Mutations in an antibody Fv directed at acyl carrier protein

Target, the acyl carrier protein from Bacillota: MFEKVCNMLGEQLGIPADSIRAEQEVVKDLGADSLDVVELMMALEDEYGITLPETDVENIKTVQDIVDMMNKLQK

Starting Fv, with the heavy (H:) and light (L:) chains each numbered sequentially: VH: EVQLVESGGGLVQPGGSLRLSCAASGFSISGYRMHWVRQAPGKGLEWVASINTLDGSTYYADSVKGRFTISADTSKNTAYLQMNSLRAEDTAVYYCARFISPLRSNGSYWGQGTLVTVSS VL: DIQMTQSPSSLSASVGDRVTITCRASQSINSPVAWYQQKPGKAPKLLIYSDTTLQSGVPSRFSGSRSGTDFTLTISSLQPEDFATYYCQQRYKNLYTFGQGTKVEIK

Structure prediction before any mutation:
Amino acid sequence: MFEKVCNMLGEQLGIPADSIRAEQEVVKDLGADSLDVVELMMALEDEYGITLPETDVENIKTVQDIVDMMNKLQK
Amino acid sequence: EVQLVESGGGLVQPGGSLRLSCAASGFSISGYRMHWVRQAPGKGLEWVASINTLDGSTYYADSVKGRFTISADTSKNTAYLQMNSLRAEDTAVYYCARFISPLRSNGSYWGQGTLVTVSS
Amino acid sequence: DIQMTQSPSSLSASVGDRVTITCRASQSINSPVAWYQQKPGKAPKLLIYSDTTLQSGVPSRFSGSRSGTDFTLTISSLQPEDFATYYCQQRYKNLYTFGQGTKVEIK
Repeated sequence: MFEKVCNMLGEQLGIPADSIRAEQEVVKDLGADSLDVVELMMALEDEYGITLPETDVENIKTVQDIVDMMNKLQK
Repeated sequence: EVQLVESGGGLVQPGGSLRLSCAASGFSISGYRMHWVRQAPGKGLEWVASINTLDGSTYYADSVKGRFTISADTSKNTAYLQMNSLRAEDTAVYYCARFISPLRSNGSYWGQGTLVTVSS
Repeated sequence: DIQMTQSPSSLSASVGDRVTITCRASQSINSPVAWYQQKPGKAPKLLIYSDTTLQSGVPSRFSGSRSGTDFTLTISSLQPEDFATYYCQQRYKNLYTFGQGTKVEIK
């Protein structure tokens, strides 16, 4: 999951996926804006056939937060 | 049919100002990133600015930072480029565009361009 | 800022030739590349995005690839309608950069 999220973030933001660390904040550290986050979430919903709860999406700050949310919902 | 139509180009003296408009039809600009790209006569493409219409965030190329302001009015489905302190090197065809978002696979759309000529 | 350097800056080729255009970013980043075609007096048209993905409606003779920091657009069999200028493009965070362009002329 972590590698998948890093690859998607790297593609969207134009940064090296292998430079992304779990503790980095998607907006503050990686330079995403609100639209980047929305597009990433839509792509994850489509790929894994899930619906992400609004409250879980609102609480996302770090790359690890995205991974934790996806692991929780994927079972 | 998605269309982008630029307007507001023309002849202006150095130091002058001009406002470009990009009217969108066939989609709502709300929730997209809108871009301005320019092309000087006989030259290549240069990205100028973008706006995230979801939260209003704006981004600029260094060559225009502090002089140009991108904005959007979602109620009019229109993006704008306010160009101040114009210089001869700003002479170009200005395109409005919606770039593809790789994660959405949502296509790429460009207007026909509007010519801005900065000359005394 | 990231600079994109294209080579060659121009070329002439015959119909049916295989044409290769290369783009190199000034920094070693994993950013995907998009390729555009522009004909005189027209807006650019997207051909390839995410290095290798063909945009809908684009002929299959167009393809993209990456090798390290070099990005390549290939036209497998050049057609008369392929006379145009080609641009690579990258995004880095929230900034965008185009290559300087490669003009393709048909002999």

All structures and effects on binding described here were computed, and are best read as plausible estimates rather than measurements.

Variant 1. H:L103Y + L:R91L changed both third loops. H:Leu103 had rested against target Met8, Gln12, Leu40 and Ala43, while L:Arg91 had hydrogen-bonded to the Gln12 backbone, touched Leu13 and formed a salt bridge with Asp36. The pair was predicted to weaken binding greatly, leaving the starting design as the incumbent. No reliable model of the complex emerged. Tyrosine may have crowded a site suited to leucine, or Asp36 may have needed its positive partner.

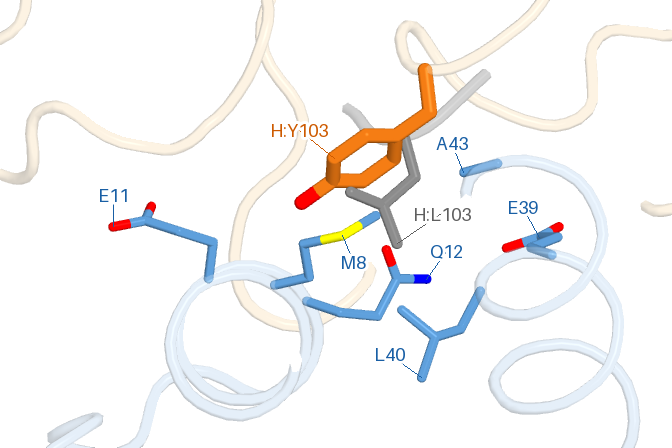
H:L103Y near target Met8, Gln12, Leu40 and Ala43, with the old side chain gray, the new one orange and target residues blue. The close-ups each come from a single predicted structure, whose polar contacts are dashed; the discussion ignores those that don't recur across predictions.

Variant 2. H:P102G + L:N30K replaced a proline lying against target Glu11 and an asparagine lying against target Pro16. Predicted binding weakened, and neither mutation was kept. The new residues made no lasting contact with the target. H:Arg104 traded its Glu39 salt bridge for contact with Met42, and L:Arg91 left Leu13. Glycine may have loosened CDR-H3, although the lysine could also have been responsible.

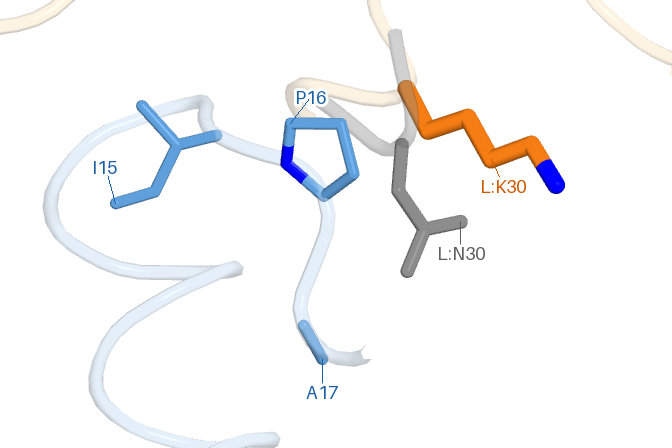
L:N30K beside target Ile15, Pro16 and Ala17.

Variant 3. H:R104L + L:N30L put leucines in place of the arginine paired with target Glu39 and the asparagine on Pro16. Binding was predicted to stay about the same, and the incumbent stood. H:Leu104 lay against Glu39, Met42 and Ala43, while L:Leu30 only grazed Pro16. H:Arg33 gained a salt bridge to Glu39, and H:Tyr59 lost its hydrogen bond to Asp33. Nonpolar contact and a substitute charge partner plausibly offset the losses.

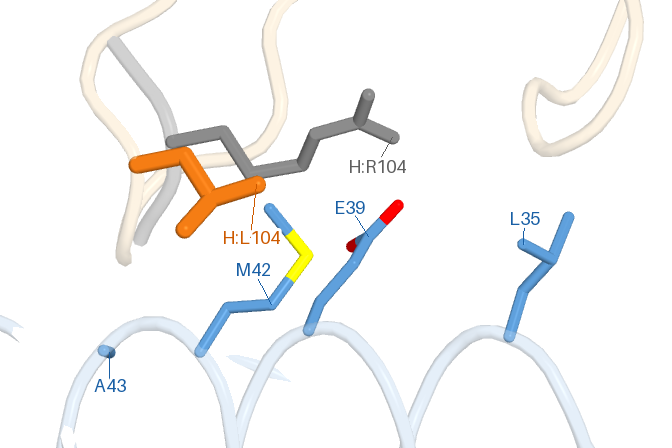
H:R104L near target Leu35, Glu39, Met42 and Ala43.

Variant 4. H:P102R + L:R91K altered the proline on target Glu11 and the arginine that engaged Gln12, Leu13 and Asp36. With little change in predicted binding, the pair was set aside. H:Arg102 scarcely reached Glu11, but L:Lys91 preserved both the Gln12 backbone bond and the Asp36 salt bridge. L:Asn94 switched its hydrogen bond from the Gly31 backbone to Asp36. Another long, positive side chain thus seemed able to do the main work of L:Arg91.

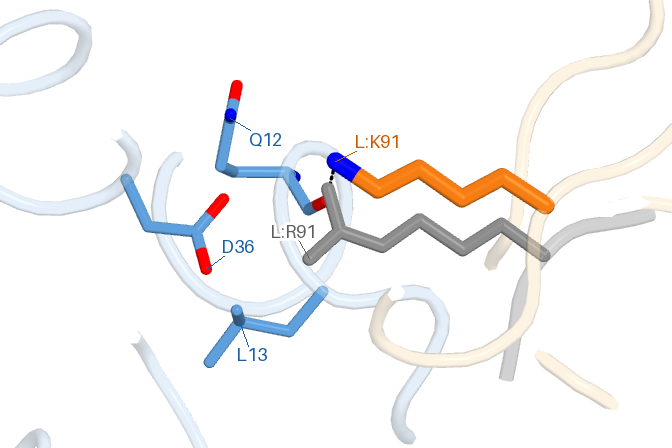
L:R91K with target Gln12, Leu13 and Asp36.

Variant 5. H:Y32N shrank a CDR-H1 residue that had only brushed target Leu35. Modelled binding was essentially unaltered, and the incumbent remained. Asparagine brushed Leu35 too, suggesting that the ring had contributed little. H:Arg104 again exchanged its Glu39 salt bridge for contact with Met42, so that exchange alone probably did not explain variant 2.

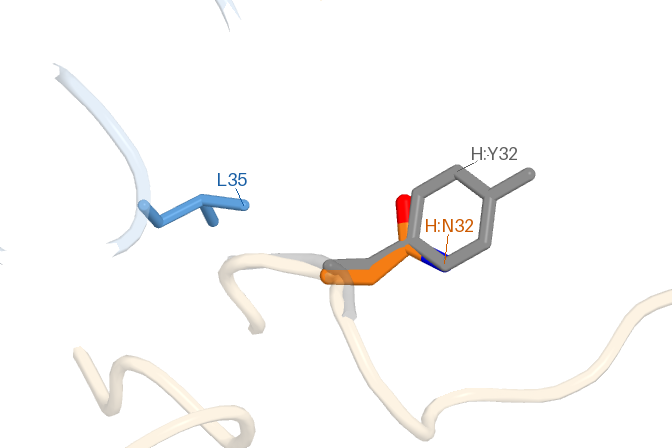
H:Y32N beside target Leu35.

Variant 6. H:N52M replaced a CDR-H2 asparagine that had hydrogen-bonded to target Asp33 and Ser34 and sat against Asp33 and Leu35. The mutation was predicted to weaken binding and was dropped. Methionine retained only the Leu35 contact, while H:Asp55 lost its hold on Ser34 and H:Tyr59 its bond to Asp33. The small amide probably organized a polar network that a longer, nonpolar side chain could not support.

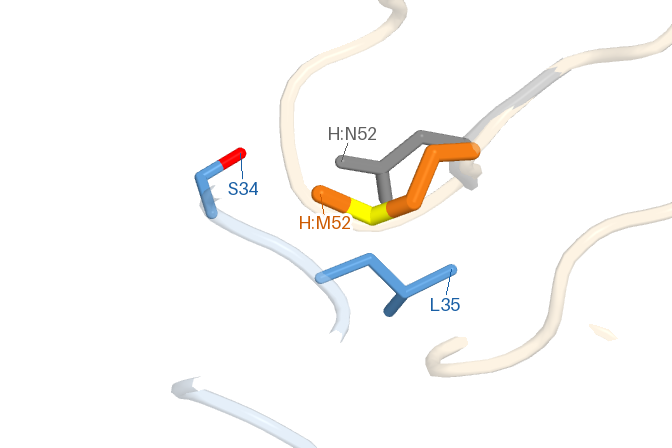
H:N52M near target Ser34 and Leu35, with the old binder superimposed on the new pose.

Variant 7. H:G31A added a methyl group to a residue at the fringe of target Leu35. The prediction showed no appreciable change in binding, so glycine stayed. Alanine remained just as marginal to Leu35. Elsewhere, L:Pro32 gained contact with Gly14, L:Tyr92 left Ile15, and H:Tyr59 lost its bond to Asp33. There appeared to be room for the methyl but little for it to engage.

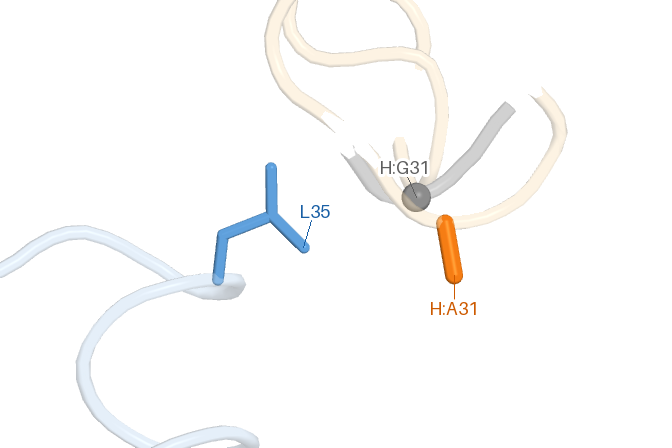
H:G31A beside target Leu35.

Variant 8. L:Y92N + L:K93R changed neighbors in CDR-L3. The tyrosine had leaned on target Ile15, and the lysine had shared a backbone-to-backbone hydrogen bond with Leu13. Predicted binding held roughly level, and the pair was not adopted. L:Asn92 found no consistent partner, while L:Arg93 bonded to the backbone of Asp29 and Leu30 instead of Leu13. Arginine is well suited to donating hydrogen bonds to exposed loop carbonyls, and those gains may have balanced the losses.

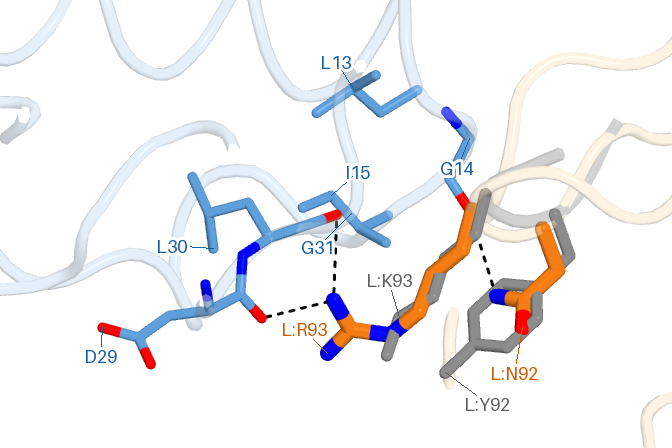
L:Y92N + L:K93R near target Leu13, Ile15, Asp29 and Leu30.

Variant 9. H:D55T removed an aspartate that had touched and hydrogen-bonded to target Ser34 while lying close to the like charge of Asp33. A large weakening of binding was predicted, and the aspartate was retained. The complex could not be modelled with confidence, leaving the new contacts unknown. Any relief of repulsion was apparently outweighed, perhaps because branched threonine fitted the loop poorly.

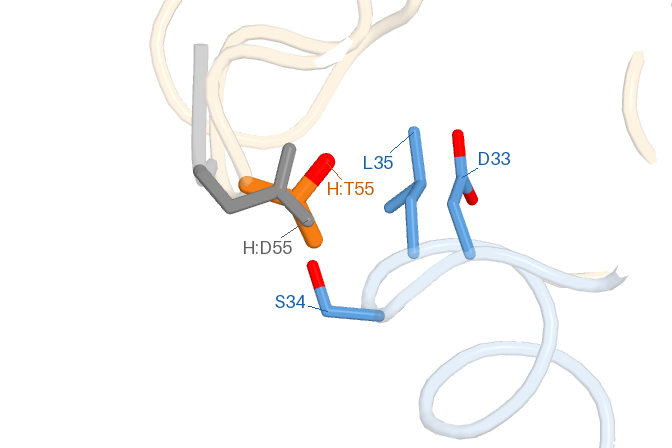
H:D55T near target Asp33, Ser34 and Leu35, with the variant superimposed on the earlier design's pose.

Variant 10. H:D55N exchanged the same Ser34-contacting aspartate for a neutral residue of similar shape. This too was predicted to weaken binding, though less severely, and was rejected. Asparagine still hydrogen-bonded to Ser34 but no longer fitted closely against it. Ser34 lay at the start of a target helix, where negative charge is often favorable, so a carboxylate may have been the better partner despite nearby Asp33.

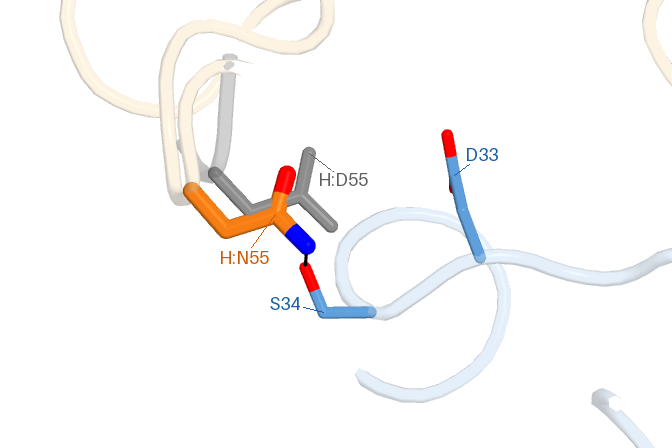
H:D55N with target Asp33 and Ser34.

Variant 11. H:Y59I + L:S28L replaced a tyrosine hydrogen-bonded to target Asp33 and a serine with no regular target contact. Computed binding was about equal to that of the incumbent, which was kept. Neither new residue engaged the target. H:Leu103 gained contact with Glu11, while packing was lost at H:Asn52, H:Asp55 and L:Tyr92. The tyrosine's bond seemed dispensable, possibly because Asp33 had other partners.

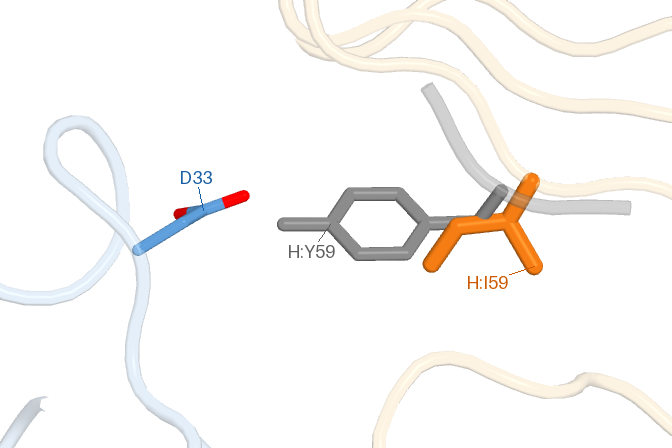
H:Y59I beside target Asp33.

Variant 12. H:G31R + H:D55S enlarged the glycine bordering target Leu35 and shortened the aspartate bonded to Ser34. Binding was predicted to weaken, and both mutations were discarded. H:Arg31 merely skimmed Leu35 and Val38, H:Ser55 hardly reached Ser34, and H:Tyr59 lost its bond to Asp33. Loss of the aspartate was the likelier cause given variants 9 and 10, although the serine was not tested alone.

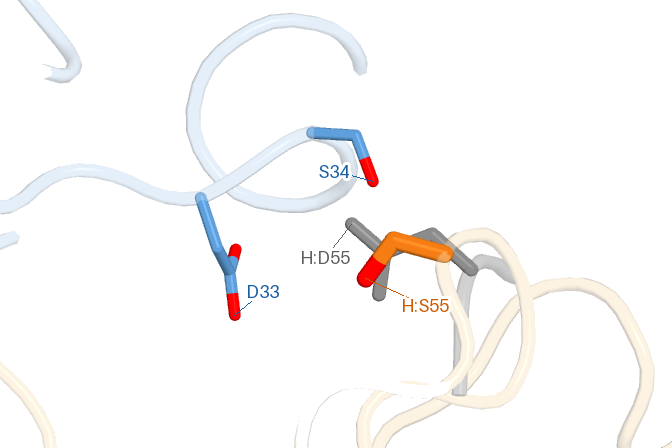
H:D55S with target Asp33 and Ser34.

Variant 13. H:N52M + L:R91M substituted methionine for the asparagine bonded to target Asp33 and Ser34 and for the arginine bonded to Gln12 and Asp36. Predicted binding fell sharply, and the incumbent stayed. No dependable binding geometry was found. Because H:N52M alone had cost less, L:R91M probably added to the damage. Methionine offers much of arginine's length but no charge to pair with Asp36.

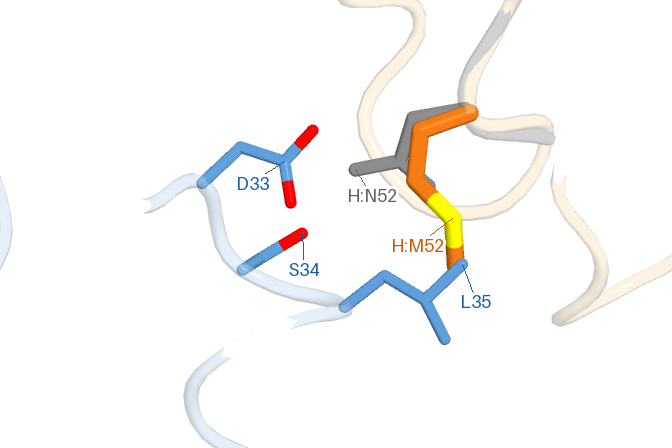
H:N52M near target Asp33, Ser34 and Leu35, with the variant superimposed on the earlier design's pose.

Variant 14. L:S50H placed a ring where a CDR-L2 serine had hydrogen-bonded to target Glu11. The mutation was predicted to strengthen binding, and this variant became the incumbent. Histidine itself made no persistent target contact. H:Pro102 shifted from Glu11 to Gln12, H:Leu103 reached Glu11, and H:Asp55 gained a bond to the Ser34 backbone. Meanwhile, H:Arg104 lost its Glu39 salt bridge and L:Ser31 left Gly14. These mixed changes did not clearly explain the gain.

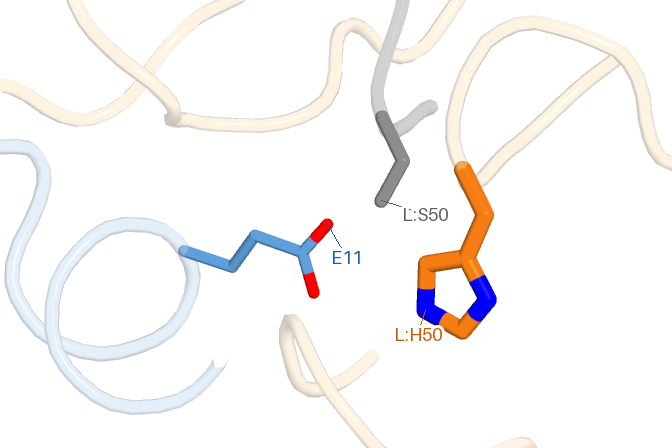
L:S50H beside target Glu11.

Variant 15. L:K93R + L:N94Q was added to the new incumbent, in which the lysine had shared a backbone bond with target Leu13 and touched Ile15, and the asparagine had only grazed Gly31 and Asp36. Predicted binding strengthened, and both mutations were carried forward. L:Arg93 kept the lysine's contacts, while L:Gln94 hydrogen-bonded to both the Gly31 backbone and Asp36. Glutamine's extra methylene may have let it span partners that asparagine had reached one at a time, but neither mutation was tested alone.

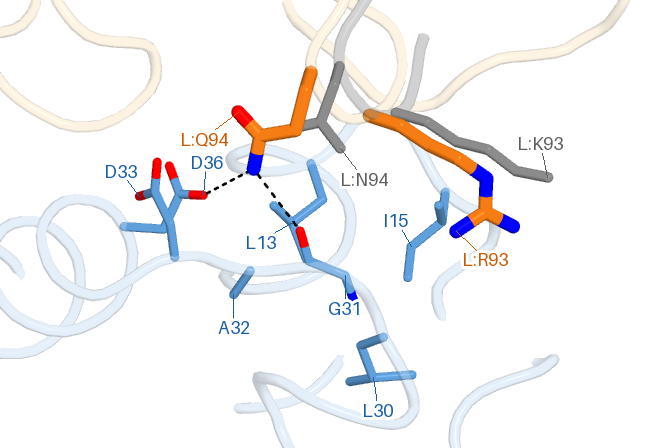
L:K93R + L:N94Q near target Leu13, Ile15, Gly31 and Asp36.

Variant 16. L:P32A + L:H50S replaced a proline resting on target Glu11 and returned the histidine, which lacked a stable target contact, to serine. The pair was predicted to strengthen binding further and was kept. L:Ala32 lightly touched Glu11 and Gly14, while L:Ser50 both hydrogen-bonded to Glu11 and sat against it. H:Pro102 moved back from Gln12 to Glu11 and H:Arg104 from Met42 to Glu39, while H:Leu54 reached Val38 and H:Leu103 left Ala43. The smaller alanine may have let serine settle closer to Glu11, though their contributions were not separated.

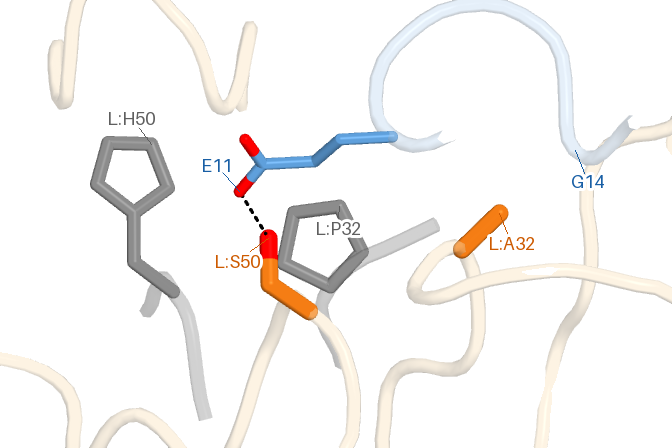
L:P32A + L:H50S with target Glu11 and Gly14.

The best design overall was variant 16, which differed from the start by L:P32A + L:K93R + L:N94Q. Its interface was modelled with confidence, and it was predicted to bind far more strongly than the starting Fv.

Final sequence: VH: EVQLVESGGGLVQPGGSLRLSCAASGFSISGYRMHWVRQAPGKGLEWVASINTLDGSTYYADSVKGRFTISADTSKNTAYLQMNSLRAEDTAVYYCARFISPLRSNGSYWGQGTLVTVSS VL: DIQMTQSPSSLSASVGDRVTITCRASQSINSAVAWYQQKPGKAPKLLIYSDTTLQSGVPSRFSGSRSGTDFTLTISSLQPEDFATYYCQQRYRQLYTFGQGTKVEIK

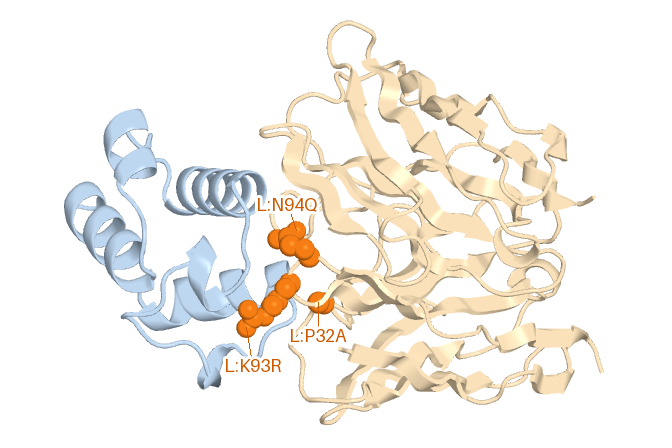
The whole final complex, with the target pale blue, the binder pale orange and side chains that differ from the start shown as orange spheres.

The predictions favored a binder that met the target's acidic stretch from Asp33 to Asp36 with well-placed polar groups. These were a small amide at H:52, aspartate at H:55 facing Ser34, and a positive side chain at L:91, arginine or apparently lysine, facing Asp36. H:Arg33 bridged both target aspartates but was never varied. Beside this polar core, H:Leu103 supplied an aliphatic contact with Met8, Gln12 and Leu40.

The predicted gains came from the light chain. L:Arg93 together with L:Gln94 offered long hydrogen-bond donors to the target's loop backbone and Asp36, and the small pair L:Ala32 and L:Ser50 suited the surroundings of Glu11. Positions H:31, H:32, H:59 and H:104 tolerated at least one substitution each.

The predictions argued against nonpolar residues at H:52 or L:91, and against replacing H:Asp55 merely because a like charge lay nearby. Tyrosine at H:103, glycine at H:102 and lysine at L:30 were also suspect, although each appeared only in a double mutant.